Interviewer: The target is a STAS/SEC14 domain-containing protein from Hymenobacter: MIYHSPEHNYLLAEWRGHHDSESARLGCQRLLQEVYKTGSKRLLNDSSEVFGEWKELAAWIGATFIPQLQQAGIEAIAWVNAMDWPARSCVASSVHHTPHPVVTIFDFDQLEEARHWLQAGS

The starting nanobody, numbered sequentially along its chain, is: EVQLVESGGGLVQPGGSLTLSCAASGFTISDYNMAWYRQAPGKKRELVAFIFIDGRTVYMDSVKGRFTISRDNAKNSVYLQMNSLRAEDTAVYYCAAYNRATKSFSWGQGTLVTVSS

The two are predicted to dock like this:
Amino acid sequence: MIYHSPEHNYLLAEWRGHHDSESARLGCQRLLQEVYKTGSKRLLNDSSEVFGEWKELAAWIGATFIPQLQQAGIEAIAWVNAMDWPARSCVASSVHHTPHPVVTIFDFDQLEEARHWLQAGS
Amino acid sequence: EVQLVESGGGLVQPGGSLTLSCAASGFTISDYNMAWYRQAPGKKRELVAFIFIDGRTVYMDSVKGRFTISRDNAKNSVYLQMNSLRAEDTAVYYCAAYNRATKSFSWGQGTLVTVSS
């Protein structure tokens, strides 16, 4: 689910359930389209309830997808980490492969801290 | 000394029920996010159920509607009620407490649940 907050000028992406490389890639494509559509500069990426392991996609997310978001205008990403252990290692891998720092990691119970952090940049 | 001690595991037939208990000592569970994880032979440890300080719960899809996590702060204990058990629920079940300062889990020793006819 993707939500746009015009009042605070950010997108919220909520990821839930089990993901594999195909479903996650499709979700990434939808997110990029919403960034272009809304012109949002800040992303709250909530992966707290994501399950599963997507190791191959994790590197692509860091090395390719996050740069695509930056090219589309994203200046800050708050990434709320997963509770499921395999998904947590994939999040770490994605961030490790990101060539320029744009991502700040918050843990699964820090969604409101992440939201506040994004809003303070406005 | 922080300790988590699970109990209530055992052998049960498919369709049966089991209640797991986790007694905490050395800290007060009301200040912690608590969880049950499980690990089946040859598989990675996976989240089963999570209960936040404020009482909100999260379940993996395959146990939703069958398992219930709860806490009893007065007894400093966490429970997992498991109903309609299936063979795929066979695993060692671990109680966990999430430490926000260290961003890490404290684990119990685990309790074995075997679902077999």

Designer: Every structure and every effect on binding here is a computed prediction, not a measurement.

Interviewer: What does Y98A/R100Q do to the binder?

Designer: In its CDR3 loop, Y98 hydrogen-bonds to target D107 and rests against D107 and F108, while R100 forms salt bridges with target D109 and E113. The variant ranks worse than the start, and no reliable bound arrangement emerges. Losing either the ring or the positive charge could be responsible.

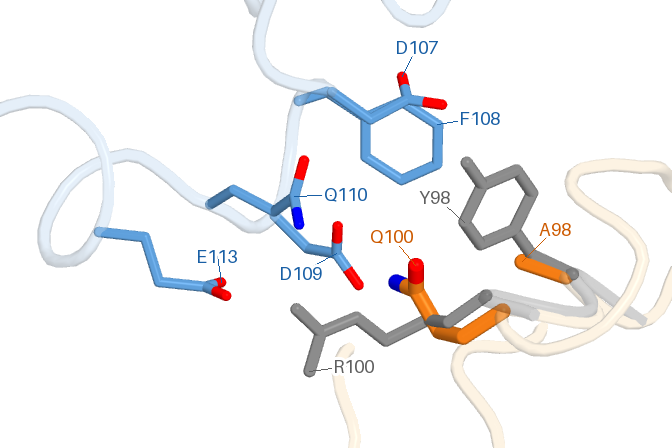
Y98A/R100Q is overlaid near target D107, F108, D109 and E113, with old side chains gray, new ones orange and target residues blue. Throughout, dashed lines are the polar contacts of just the one model drawn; a bond that most other predictions lack is treated as absent in the text.

Interviewer: What about F50W/R100N?

Designer: Binder F50, in CDR2, lies against target M83 and F108, and R100 pairs with the two acids. Together these substitutions are expected to hurt. The binder's placement is uncertain, and the effects of a larger ring and a lost charge cannot be separated.

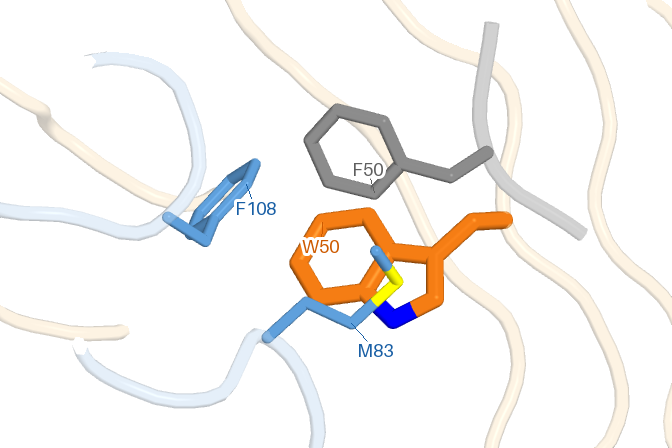
F50W is shown beside target M83 and F108.

Interviewer: And R100D alone?

Designer: This replaces the partner of target D109 and E113, and is computed to be unfavorable. There are no dependable new contacts to inspect, but an aspartate would plausibly be repelled by those acids.

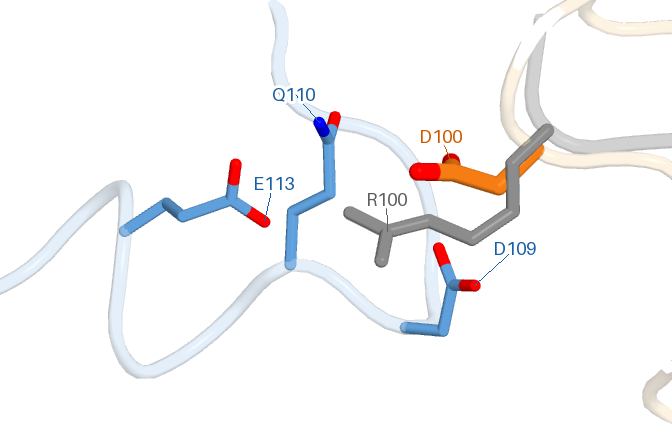
R100D is overlaid near target D109, Q110 and E113.

Interviewer: How does F52V fare?

Designer: Binder F52, in CDR2, touches target M83, F108 and D109. Valine ranks worse, so the start remains the incumbent. The complex is not confidently predicted; valine may be too short to cover that surface.

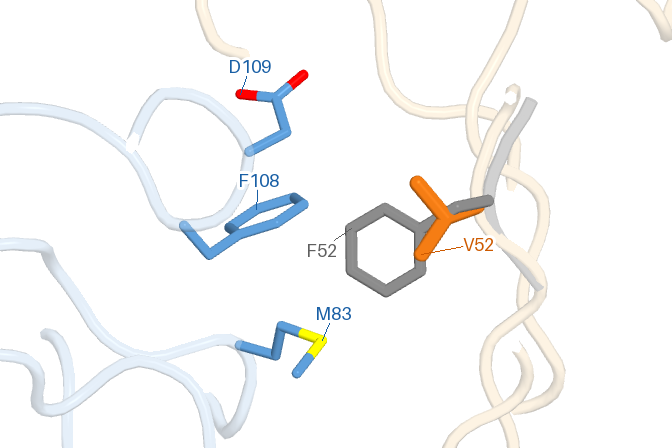
F52V is overlaid beside target M83, F108 and D109.

Interviewer: What happens with S104D/F105Y?

Designer: In CDR3, S104 has no consistent target contact, while F105 sits against target W85 and F108. The pair is expected to help and becomes the incumbent. Binder Y105 keeps the W85 contact and hydrogen-bonds to the target's M83 backbone. Framework Y37 leaves that backbone to hydrogen-bond with target D84 and the W85 backbone, also leaning on W85, while binder L47 loses its contacts with M83 and D84. Binder D104 finds no steady partner, which suggests the new hydroxyl matters, but neither substitution is isolated.

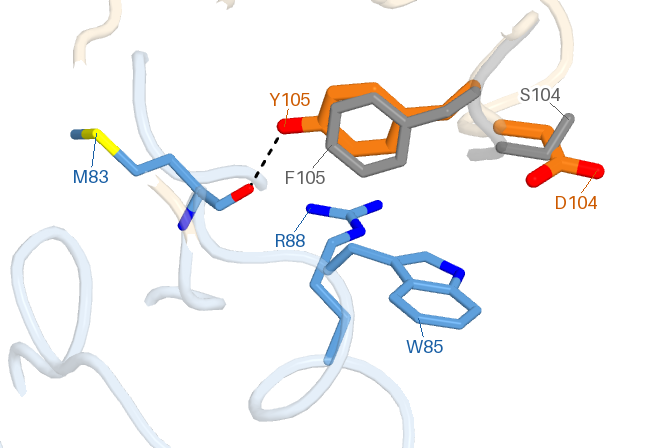
S104D/F105Y is shown as an overlay near target M83, W85 and R88.

Interviewer: On that background, what does N33P do?

Designer: Binder N33, in CDR1, hydrogen-bonds to target D109 in the starting design but now only grazes F108. Proline ranks about the same and is not kept. It settles against target F108, apparently too modest a gain to matter.

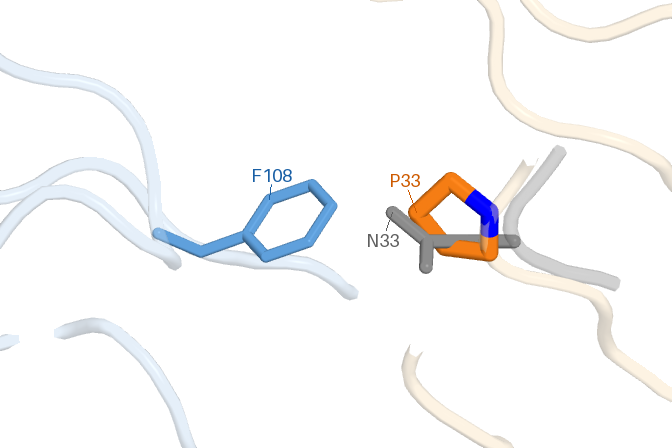
N33P appears next to target F108.

Interviewer: How about R56K/Y98L?

Designer: Binder R56, in CDR2, just brushes target E49. Binder Y98 now hydrogen-bonds to target R88 and D107 and lies against both and F108. This variant ranks far worse, with no trustworthy placement. I suspect the loss of tyrosine's ring and hydroxyl, although the lysine may contribute.

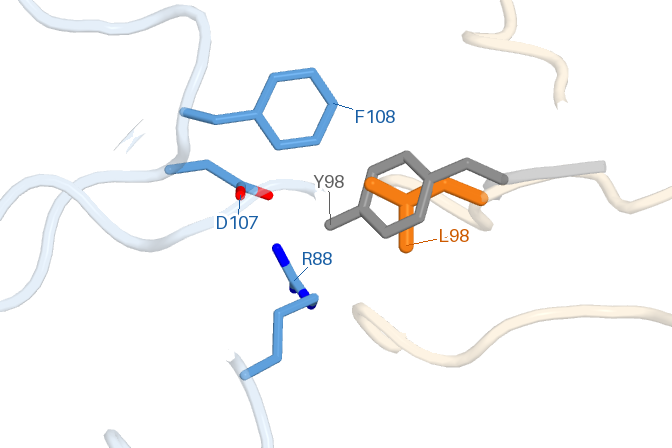
Y98L is shown among target R88, D107 and F108.

Interviewer: And F50A/Y98V?

Designer: Binder F50 contacts target M83 and F108, and Y98 contacts target R88, D107 and F108. Replacing both is computed to be strongly unfavorable. The bound geometry is unresolved, perhaps because two rings that flank target F108 disappear at once.

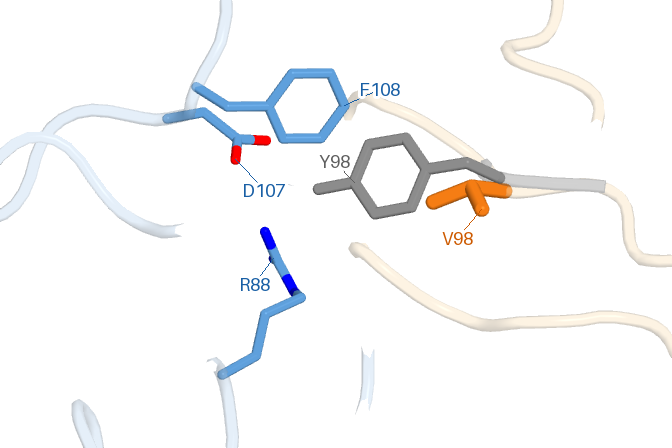
Y98V is overlaid near target R88, D107 and F108.

Interviewer: What does F52V do in this incumbent?

Designer: Here binder F52 rests on target M83 and F108. The substitution is again expected to hurt. Valine only skims target M83 and D109. Binder N33 gains a hydrogen bond to target D109 and binder V58 meets target E49, while binder K44 loses packing against target E53. The gains seemingly cannot replace the ring.

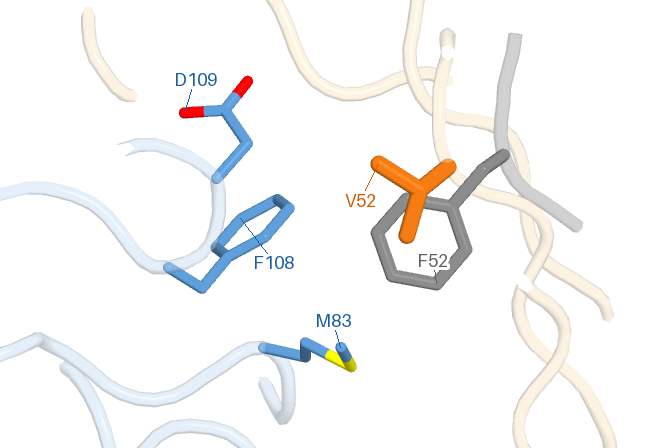
F52V appears with target M83, F108 and D109.

Interviewer: And F52M?

Designer: It replaces the same ring on target M83 and F108, and ranks worse. Methionine keeps M83 but loses F108, although binder L47 and V58 pick up contacts with target D84 and E49, respectively. Both replacements at this position give up F108, so that contact probably matters.

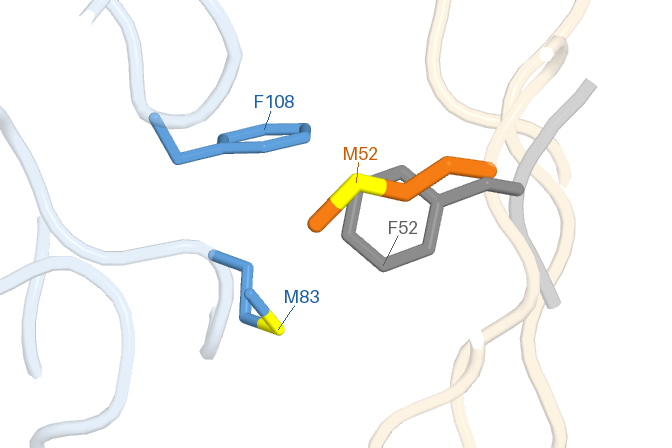
F52M is drawn beside target M83 and F108.

Interviewer: What comes of F50M/K103Y?

Designer: Binder F50 sits against target M83 and F108, while K103, in CDR3, lightly touches target R88 and D107. The pair is expected to hurt badly. With no credible complex, contacts cannot show which substitution is responsible.

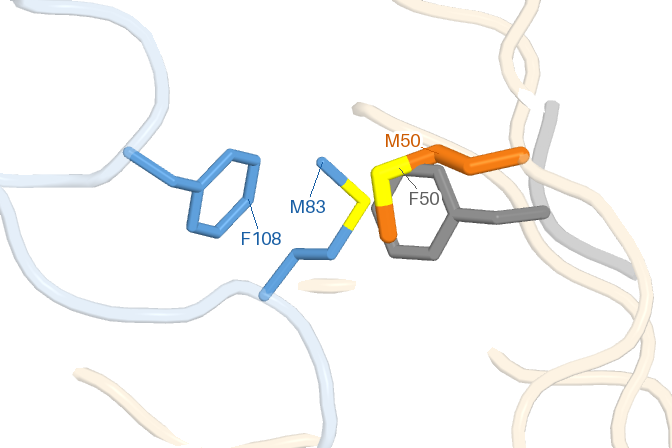
F50M is shown with target M83 and F108.

Interviewer: What about F50L by itself?

Designer: Leucine takes the place of the ring against target M83 and F108, and ranks far worse. The binder cannot be placed reliably, which suggests that being hydrophobic is not enough here.

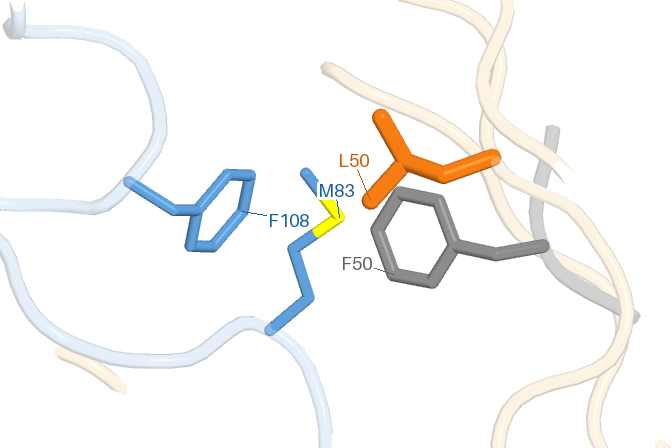
F50L appears beside target M83 and F108.

Interviewer: And F50M alone?

Designer: The same contact with target M83 and F108 is at stake, and the change is computed to be very unfavorable. Again no dependable arrangement emerges, so methionine suffices for a large loss without K103Y. Its flexible chain may be a poor substitute for a flat ring.

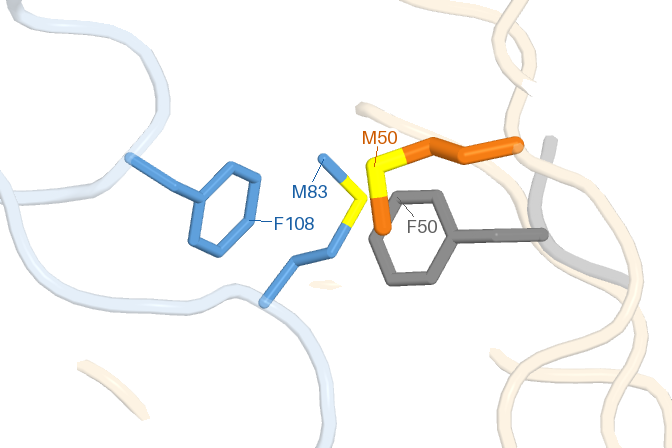
F50M is drawn near target M83 and F108.

Interviewer: How does F50I compare?

Designer: Putting isoleucine where phenylalanine meets target M83 and F108 ranks far worse than the incumbent. Its contacts are uncertain, but a branched side chain presumably cannot reproduce the ring's shape either.

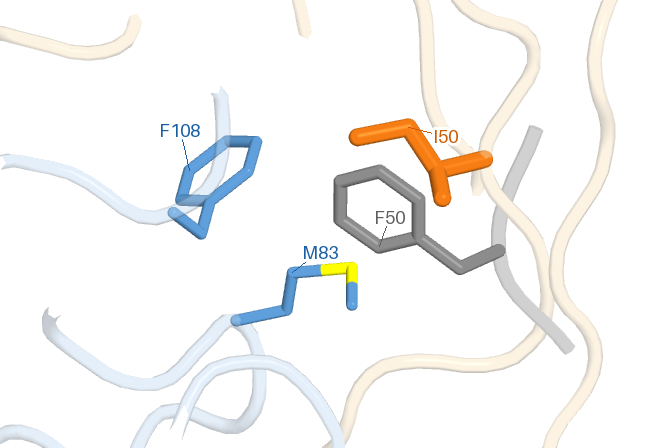
F50I is shown next to target M83 and F108.

Interviewer: What does Y59S do?

Designer: Binder Y59, in CDR2, makes only glancing contact with target F51. Serine is computed to be roughly neutral, and the incumbent stays. It has no steady target contact, so that light touch probably contributes little.

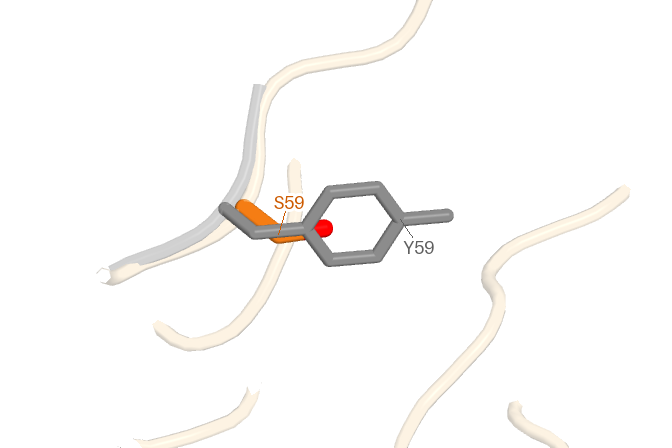
Y59S is shown with no target residue close enough to draw.

Interviewer: And N33Y?

Designer: Binder N33 scarcely reaches target F108. Tyrosine ranks better and is carried forward. It lies against target F108 and D109 and hydrogen-bonds to D109. Since proline also contacts F108 without benefit, the broader ring or the added reach to D109 likely makes the difference.

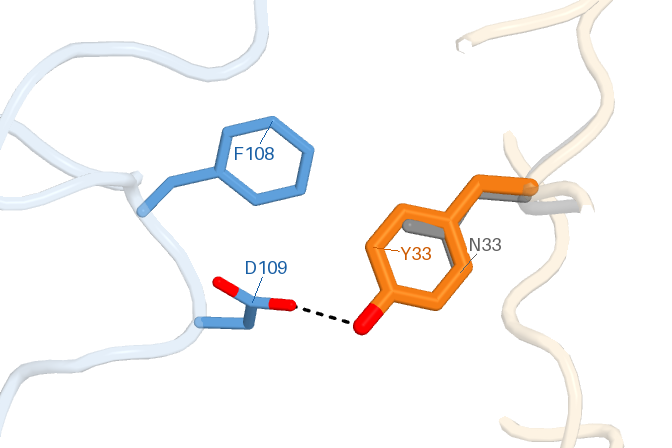
N33Y appears with target F108 and D109.

Interviewer: What about Y59V?

Designer: In this incumbent, binder Y59 has no consistent target contact. The substitution is computed to be favorable and is kept. Valine has no steady partner either, and binder F52 loses its contact with target M83. The contacts do not explain the gain.

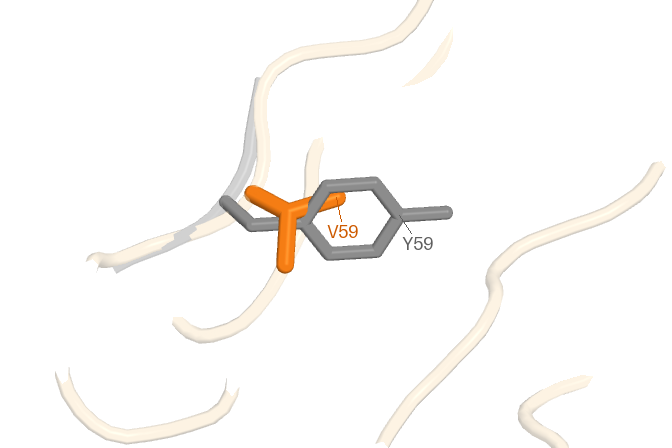
Y59V is shown with no target residue near enough to include.

Interviewer: How does Y33N/F50V fare?

Designer: Binder Y33 engages target F108 and D109, and F50 rests on target M83 and F108. The combination is expected to hurt greatly, and the incumbent stands. No confident complex results. Both substitutions remove rings from target F108, though their shares of the loss are unknown.

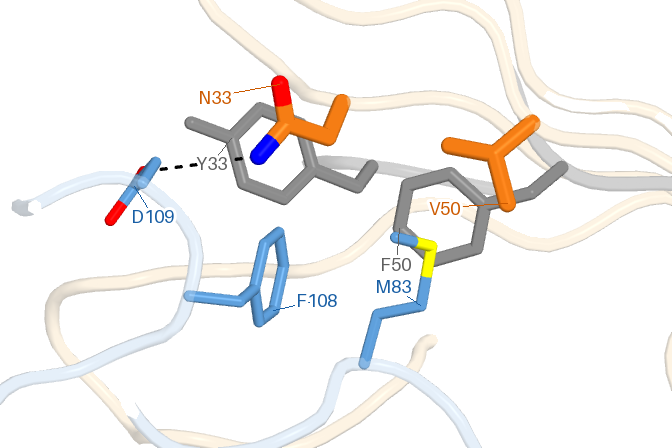
Y33N/F50V is drawn with target M83, F108 and D109.

Interviewer: Which design is best overall?

Designer: The one carrying N33Y/Y59V/S104D/F105Y, which ranks far better than the start and has a confidently predicted interface: EVQLVESGGGLVQPGGSLTLSCAASGFTISDYYMAWYRQAPGKKRELVAFIFIDGRTVVMDSVKGRFTISRDNAKNSVYLQMNSLRAEDTAVYYCAAYNRATKDYSWGQGTLVTVSS

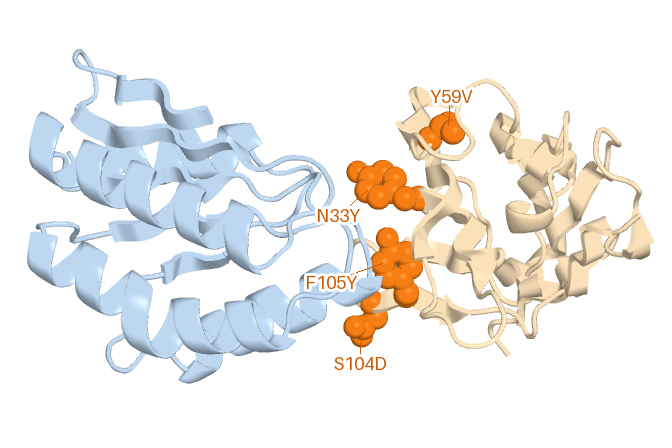
The whole final complex shows the target in pale blue and the binder in pale orange, with side chains that differ from the start as orange spheres.

Interviewer: What does this target want from a binder?

Designer: The predictions favor aromatic rings gathered around target F108. That means phenylalanine at binder positions 50 and 52, with F50 also covering target M83, and tyrosine at 33 and 98, where a ring can combine packing with hydrogen bonding. Binder Y33 bonds to target D109, and Y98 to target R88 and D107, though Y98 is only ever replaced alongside another residue.

They also favor binder Y37 and Y105 bonding along target M83 to W85, with the evidence for Y105 tied to S104D. Positive side chains meet the target's acids: binder R100 pairs with target D109, and K44 with target E53. Binder L47 and M60 cover target F51, although these framework positions are never varied. Valine at binder position 59 is favored for reasons that remain unclear.

The predictions argue against aliphatic replacements at binder position 52 and especially at 50, and against a negative charge at 100.